# Designing a minibinder against a bacterial DUF3892 protein

The target was a bacterial DUF3892 domain-containing protein.

Target sequence: MAVRIICINKSEGYHENPHEAVSYYGWENEMTKERGRTDRVTMVKFMKEGGSAYVTDRFEKKVYCQVKKSSRGTEFLQTTSDGRLTNNLLELLECR

Starting minibinder: SEKIRELTEEMYRRMLALAKKAENPELFYRAAAMFKRGNYLGMMEYVQKMSPEDREEFLRIYREFRRRRRQQ

Predicted complex (target, then binder):
């Protein structure tokens, strides 16, 4: 089961790792088209329980996320492309 | 498909049966309702509010669902 991440919400304040600033991920279920917004901790749990998440790039290609961990132990989602980490999630607009 | 729908109904019934024994049955009912709709993120939001023991029992059913669905 896959969701498309369409927007994010960032918390205020200083974050050494910018991915730690993401407090919520806004998503659309690929099959049902249902939309929702889910906090980072719960999204990470969803991924660890076998969930899948991606964003689309400017060419409409799916760029899949994986769970990553900061040096402080905070877990977050980050996109990968061709085996390399990318920052596609951080470029998304704020969820309204 | 009919096979996924039948599997979903089976898992849903097991979730409802667990709710009768849960510390907070309302969380089970809400999580199960989200599961039945295919909203697994919404389901997880309620699961995360459960006690550790209830969460693991609920997730055991969900993990079985995903394993069996993958085999379809």
């Amino acid at each position: 089961m896959a969701v498309r991440i369409i927007c994010i919400n960032k918390s205020e304040g200083y974050h050494e790792n910018p991915h730690e600033a993401v407090s919520y991920y806004g998503w659309e279920n690929e099959m049902t088209k249902e939309r929702g917004r889910t906090d980072r901790v719960t999204m990470v749990k969803f991924m660890k329980e076998g969930g899948s998440a991606y964003v689309t790039d400017r060419f409409e290609k799916k760029v899949y996320c994986q769970v990553k961990k900061s040096s402080r132990g905070t877990e977050f989602l980050q996109t990968t492309s061709d085996g390399r980490l990318t920052n596609n999630l951080l470029e998304l607009l704020e969820c309204r | 498909s009919e096979k996924i729908r039948e599997l979903t109904e089976e898992m849903y019934r097991r979730m409802l049966a667990l709710a009768k024994k849960a510390e907070n049955p309302e969380l089970f009912y809400r999580a199960a309702a989200m599961f039945k709709r295919g909203n697994y993120l919404g389901m997880m939001e309620y699961v995360q509010k459960m006690s550790p023991e209830d969460r693991e029992e609920f997730l055991r059913i969900y993990r079985e669902f995903r394993r069996r669905r993958r085999q379809q």

Every structure and every effect on binding described here was a computed prediction, not a measurement.

## Helix 3 and its neighbours

The first design combined p.Arg37Lys + p.Gln48Met + p.Tyr62Phe. Binder Arg37 had formed a salt bridge with target Glu34, Gln48 had rested against target Thr42 and Lys45, and Tyr62 had grazed target Glu49. Introducing these swaps was predicted to improve binding, and the design became the reference, the best so far on which further swaps were made. Lys37 kept the salt bridge, Met48 kept both neighbours, and Phe62 and binder Arg66 now packed against target Met1. Greater nonpolar contact may have helped, though no single swap could be credited.

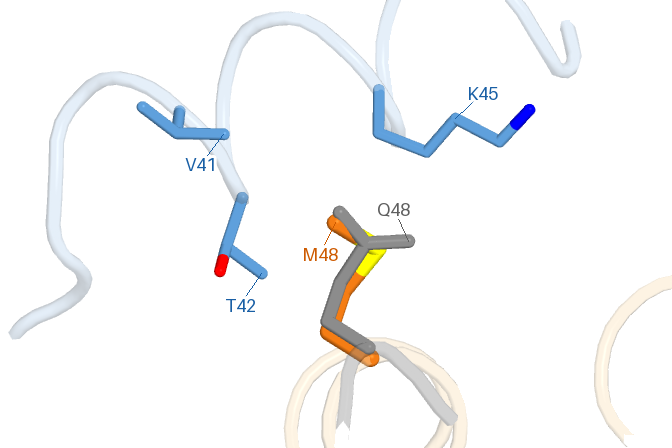
The p.Gln48Met swap beside target Val41, Thr42 and Lys45, with the old side chain gray, the new one orange and target residues blue. Dashes in these pictures mark polar contacts in a single prediction; only those that persist from model to model count as bonds in the text.

Next came p.Leu41Arg + p.Met48Tyr + p.Glu56Ala. Binder Leu41 had nestled among target Val3, Trp27, Thr38, Met43 and Phe46, Met48 had lain against target Thr42 and Lys45, and Glu56 had brushed that lysine. Versus the reference, this variant was predicted to be a far weaker binder. No reliable pose emerged. Burying arginine's charge in a largely hydrophobic pocket was a plausible cause, although the other swaps could have contributed.

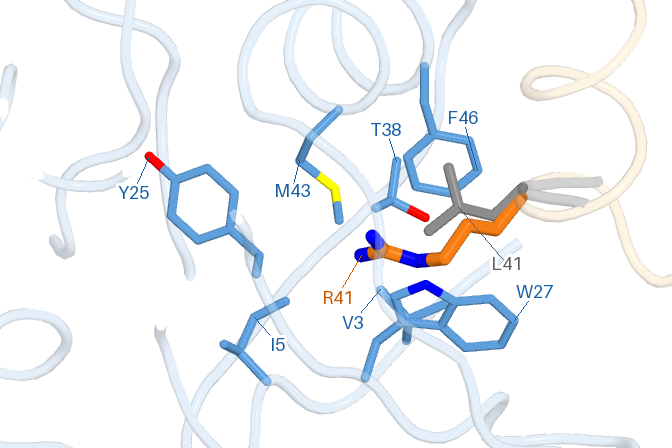
The p.Leu41Arg swap, overlaid on the reference pose, among target residues including Val3, Trp27, Met43 and Phe46.

In p.Lys37Glu + p.Leu41Tyr + p.Leu59Val, the binder residues replaced were the lysine paired with target Glu34, the pocket leucine, and a helix 4 leucine touching target Glu49. With these swaps in place, the target was predicted to be engaged far worse than by the reference. The binder could not be placed with confidence. Charge repulsion, an oversized ring in the pocket and the shorter reach of valine were all possible reasons.

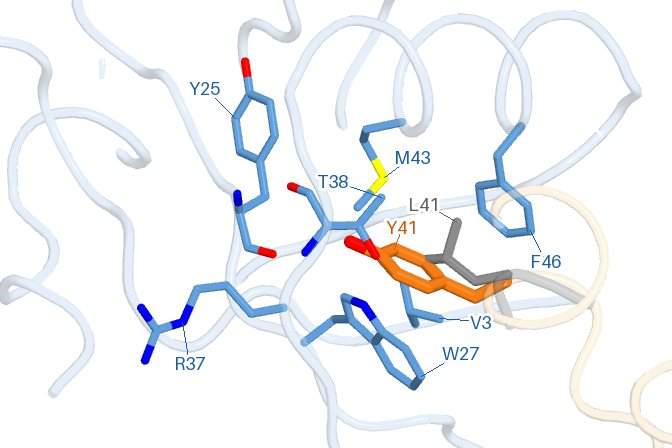
The p.Leu41Tyr swap, overlaid on the reference pose, near target Val3, Trp27, Met43 and Phe46.

The single swap p.Met44Ala shortened a binder side chain that had stretched across Thr42, Lys45, Phe46 and Glu49 of the target's helix. Its introduction was predicted to weaken binding greatly, and the pose became uncertain. Alanine's methyl group presumably could not cover the surface that methionine had buried.

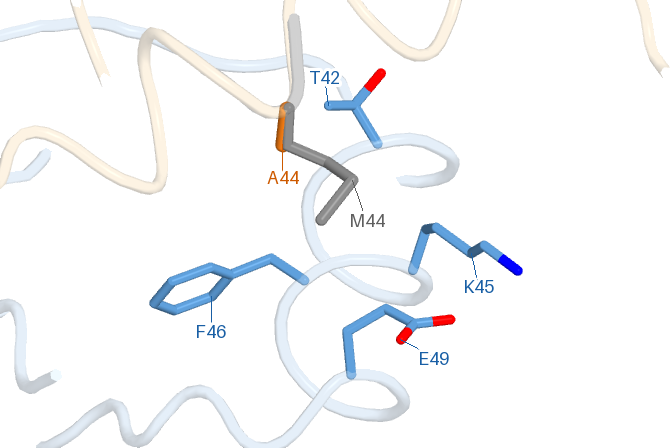
The p.Met44Ala swap, overlaid on the reference pose, facing target Thr42, Lys45, Phe46 and Glu49.

The swap p.Glu45Lys reversed the charge of a binder residue that had packed against target Thr38 and hydrogen-bonded to it. Versus the reference, the variant was probably the weaker binder. Lys45 only skimmed target Thr42, while binder Lys37 and Asn39 lost their polar links to target Glu34. Lysine cannot accept a hydrogen bond as glutamate does, so an anchor for this edge of the interface had probably gone.

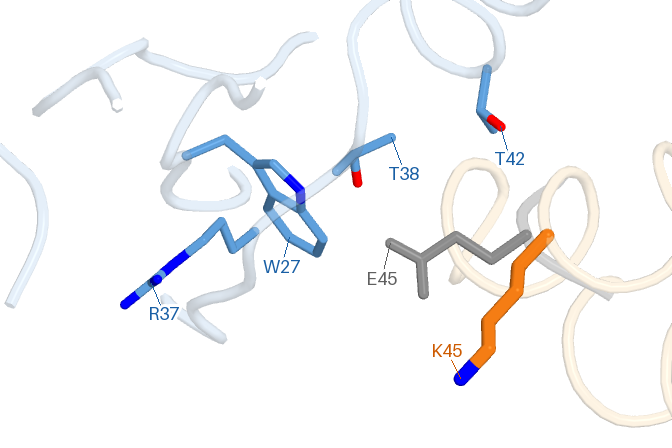
The p.Glu45Lys swap near target Trp27, Arg37, Thr38 and Thr42.

With p.Met48Leu, one hydrophobic residue replaced another at the binder position facing target Thr42 and Lys45. The target was predicted to be engaged far worse than by the reference. Leu48 kept both contacts and even reached target Val41, but binder Met44 lost target Phe46, and the salt bridge and hydrogen bond to target Glu34 disappeared. Branched leucine may have shifted the helix where a slender, flexible chain had fitted. A local gain in contact could evidently accompany losses elsewhere.

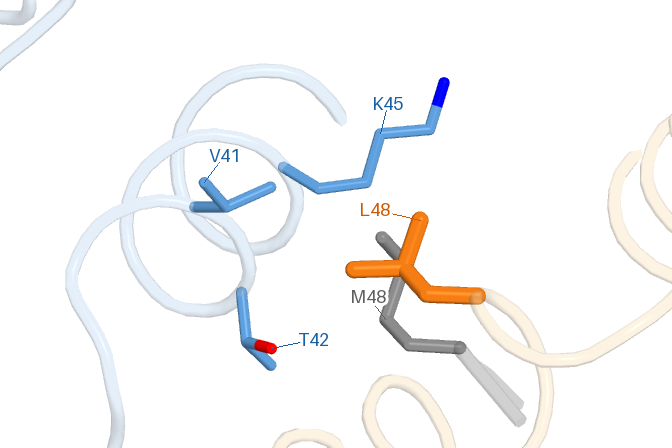
The p.Met48Leu swap beside target Val41, Thr42 and Lys45.

## Charged positions on helices 4 and 3

The swap p.Arg63Glu altered a binder arginine that had formed a salt bridge with target Glu49 while lying near the like charge of target Lys45. Introducing it was predicted to weaken binding sharply. Glu63 did pair with Lys45, but the binder adopted a different pose. The original arrangement probably gained more from the Glu49 bridge than it lost to the nearby lysine.

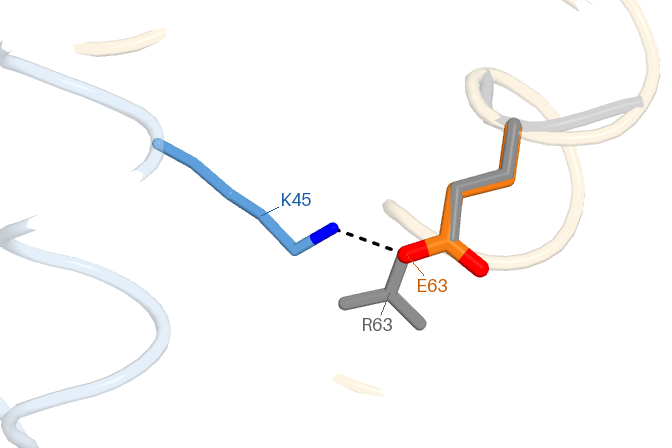
The p.Arg63Glu swap near target Lys45, with the old binder overlaid on the new pose.

The design p.Glu45Pro + p.Arg63Met + p.Arg69Leu replaced the binder's partners for target Thr38 and Glu49, along with an arginine that had scarcely reached target Met1. Versus the reference, it was probably a much weaker binder. No dependable pose was found. Neither Pro45 nor Met63 could reproduce the old polar bonds, and proline may have distorted helix 3, but these effects could not be separated.

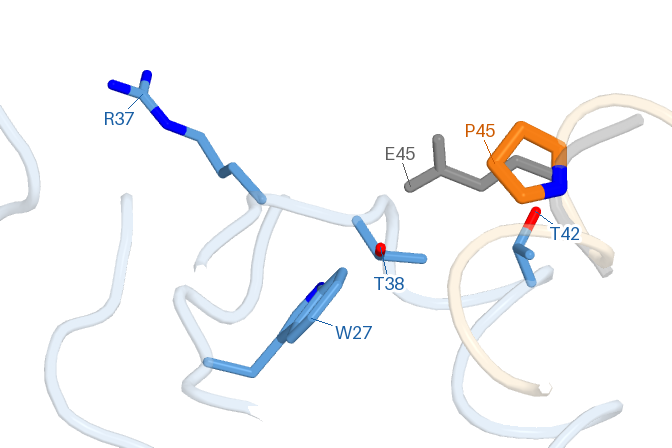
The p.Glu45Pro swap, overlaid on the reference pose, near target Trp27, Arg37, Thr38 and Thr42.

The swap p.Gly42Arg added a side chain to binder helix 3 where glycine had made no consistent target contact. With it in place, the target was predicted to be engaged better than by the reference, and this design took over that role. Arg42 packed against target Trp27 and Glu34, formed a salt bridge with Glu34 and hydrogen-bonded to the backbone of target Arg35. Binder Lys37 gave up its own bridge to Glu34. Arginine probably suited these strands because it offered both a long packing surface and a charged, hydrogen-bonding tip.

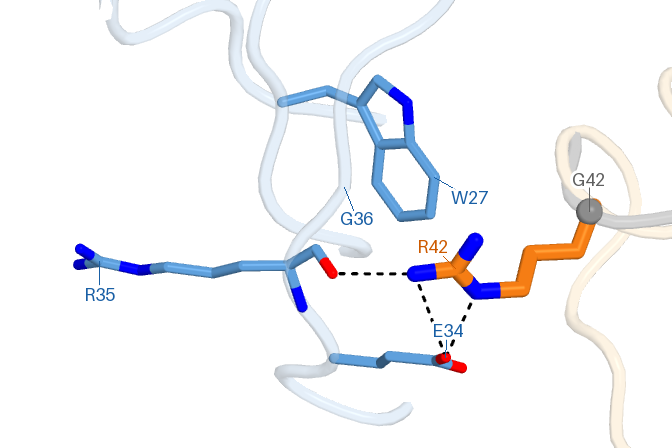
The p.Gly42Arg swap beside target Trp27, Glu34, Arg35 and Gly36.

## The central contacts and their surroundings

The swap p.Met44Gln returned to the binder methionine spanning target Thr42, Lys45, Phe46 and Glu49. Its introduction was predicted to weaken binding greatly, leaving no trustworthy pose. Glutamine has nearly methionine's length but ends in a polar amide. Together with the alanine result, this suggested that the position needed both reach and hydrophobicity.

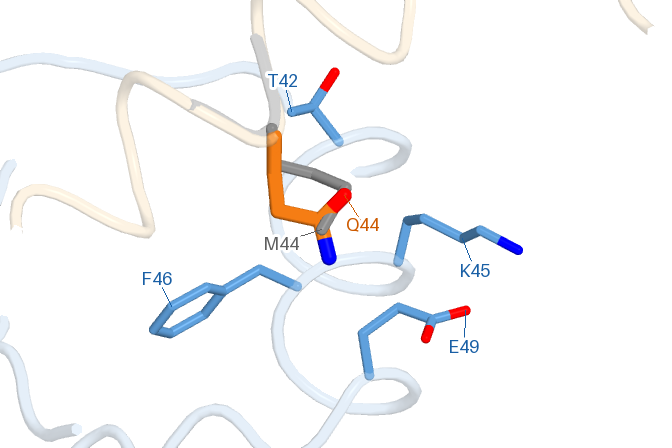
The p.Met44Gln swap, overlaid on the reference pose, facing target Thr42, Lys45, Phe46 and Glu49.

The combination p.Leu41His + p.Leu59Phe + p.Arg69Glu changed the binder's pocket leucine, its leucine against target Glu49 and the arginine at the fringe of target Met1. Versus the reference, this variant was probably a far weaker binder. Its placement was unresolved. A polar ring in the pocket was one suspect, though added bulk at 59 or the charge reversal at 69 might also have mattered.

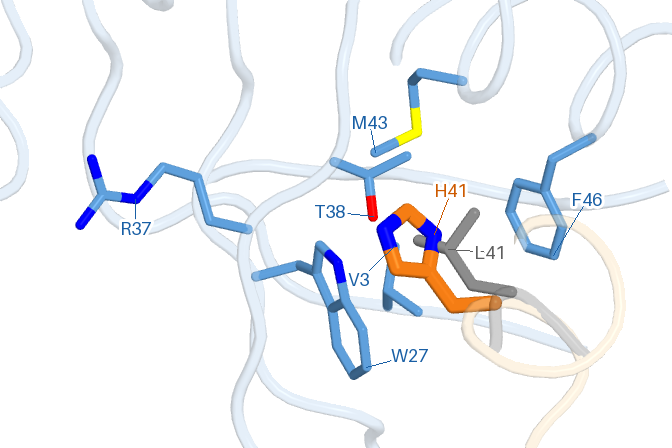
The p.Leu41His swap from this combination, overlaid on the reference pose, near target Val3, Trp27, Met43 and Phe46.

The swap p.Arg30Glu reversed a charge on binder helix 2, at a residue with no lasting target contact. With it in place, the target was predicted to be engaged about as well as by the reference, which was retained. Glu30 also made no steady contact, so the charge was probably too remote to matter.

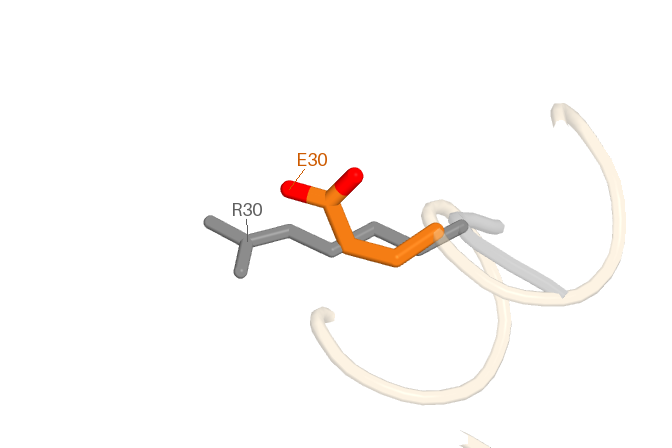
The p.Arg30Glu swap, with no target residue near enough to be drawn.

In p.Tyr40Met + p.Arg42Asn + p.Glu45Trp, three residues of binder helix 3 changed together. Tyr40 had leaned on target Met1, Arg42 had engaged target Trp27, Glu34 and Arg35, and Glu45 had bonded to target Thr38. Introducing the swaps was predicted to weaken binding severely, and no convincing pose remained. Asparagine lacks arginine's reach and charge, and tryptophan cannot mimic a carboxylate, so several contacts may have failed at once.

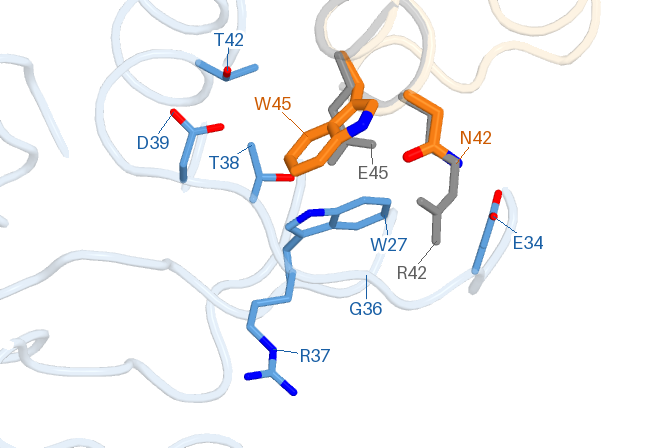
The p.Glu45Trp and p.Arg42Asn swaps, overlaid on the reference pose, near target Trp27, Glu34, Arg37 and Thr38.

The swap p.Phe62Leu removed a ring from binder helix 4 that, in the current reference, only grazed target Glu49. The variant was probably about as good a binder as the reference, which stayed unchanged. Leu62 made the same light contact, although binder Arg42 lost its packing against target Glu34. This peripheral position apparently did not require an aromatic side chain.

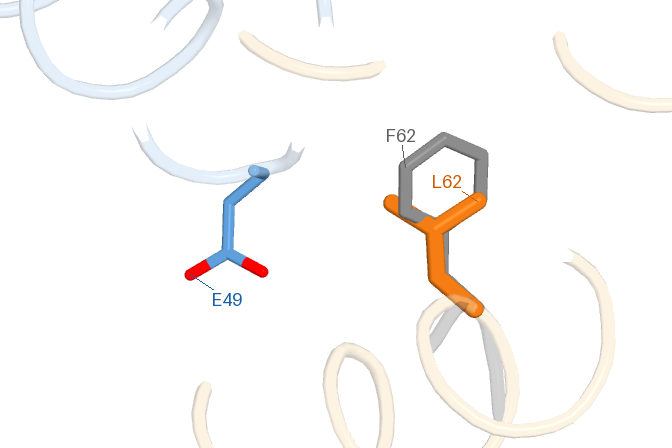
The p.Phe62Leu swap near target Glu49.

Then p.Leu41His was made alone, replacing the binder leucine enclosed by target Val3, Trp27, Thr38, Met43 and Phe46. With it in place, the target was predicted to be engaged far worse than by the reference. Again no pose was credible, so this swap sufficed to disrupt the modelled complex. Like arginine and tyrosine, histidine probably brought the wrong shape and unwelcome polar atoms into the pocket.

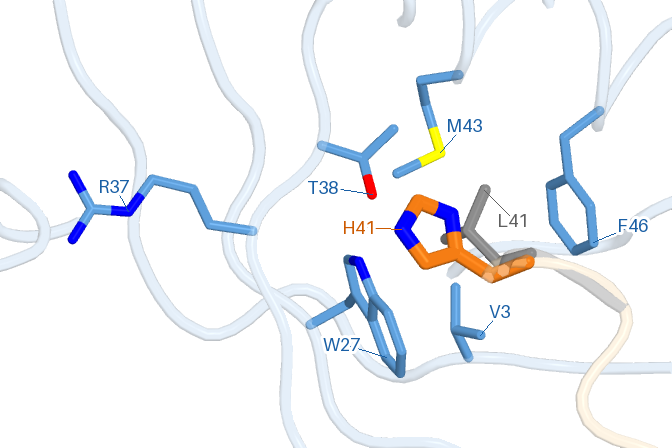
The lone p.Leu41His swap, overlaid on the reference pose, near target Val3, Trp27, Thr38, Met43 and Phe46.

## The flanking helices

The swap p.Arg63Gln neutralized the binder residue that had bridged to target Glu49 beside target Lys45. Introducing it was predicted to weaken binding. Gln63 still hydrogen-bonded to Glu49, but a neutral amide probably could not match the salt bridge. The predicted loss was smaller than with glutamate, consistent with a preference for positive charge here.

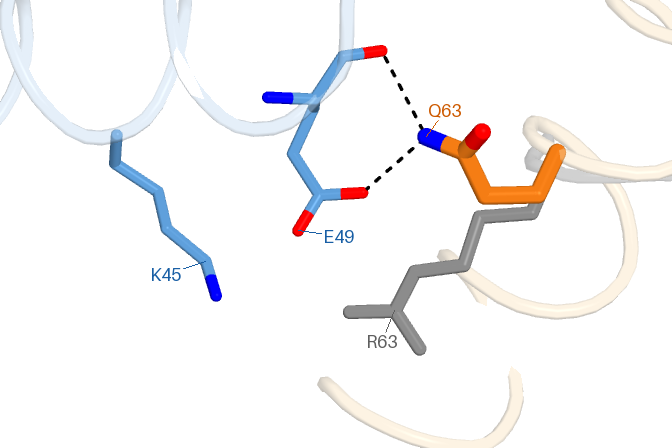
The p.Arg63Gln swap near target Lys45 and Glu49.

The swap p.Met34Glu placed an acid on binder helix 2, where methionine had made no stable target contact. Versus the reference, this variant was probably the stronger binder, and it became the new reference. Binder Glu34 lay near target Glu34, a like charge, while binder Asn39 gained packing against that target residue. The contacts did not readily explain the improvement, since neighbouring acids would ordinarily repel.

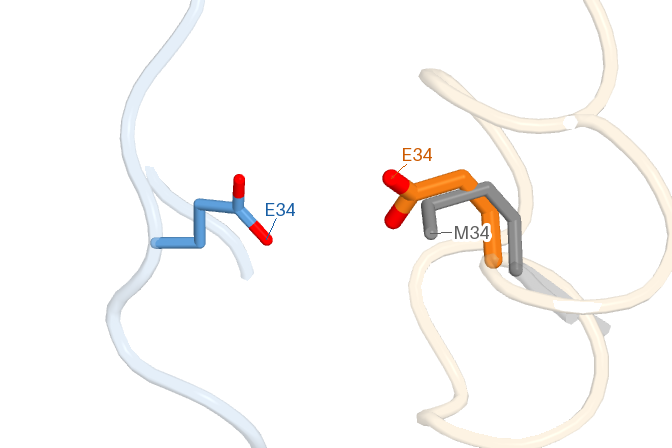
The binder's p.Met34Glu swap near target Glu34.

## The assembled interface

The best design overall carried p.Met34Glu + p.Arg37Lys + p.Gly42Arg + p.Gln48Met + p.Tyr62Phe. It had a confidently modelled interface and was predicted to bind far better than the starting minibinder.

Final minibinder: SEKIRELTEEMYRRMLALAKKAENPELFYRAAAEFKKGNYLRMMEYVMKMSPEDREEFLRIFREFRRRRRQQ

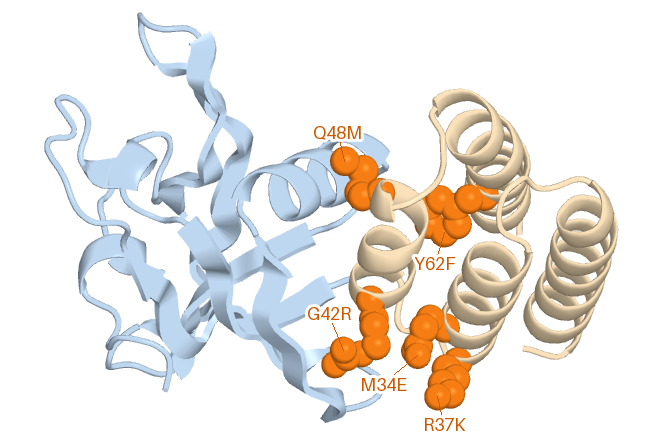
The whole final complex, with the target pale blue, the binder pale orange and side chains differing from the start as orange spheres.

The predictions favored a hydrophobic core on binder helix 3: leucine at 41 in the pocket of target Val3, Trp27, Thr38, Met43 and Phe46, methionine at 44 across the target helix, and flexible methionine rather than leucine at 48.

Around that core, they favored arginine at binder position 42 for target Trp27, Glu34 and the Arg35 backbone, a hydrogen-bond-accepting glutamate at 45 for target Thr38, and arginine at 63 for target Glu49. Binder Gly38 and Asn39 added hydrogen bonds to target Asn29, Thr32 and Glu34, while Tyr40, Leu59 and Arg66 covered target Met1 and Glu49, though none of these five was tested alone. Binder positions 30 and 62 tolerated the swaps tried, and glutamate at 34 was preferred for unclear reasons.

The changes to avoid, by these predictions, were polar or bulky residues at binder position 41, short or polar ones at 44, branching at 48, charge reversal at 45 and loss of the positive charge at 63.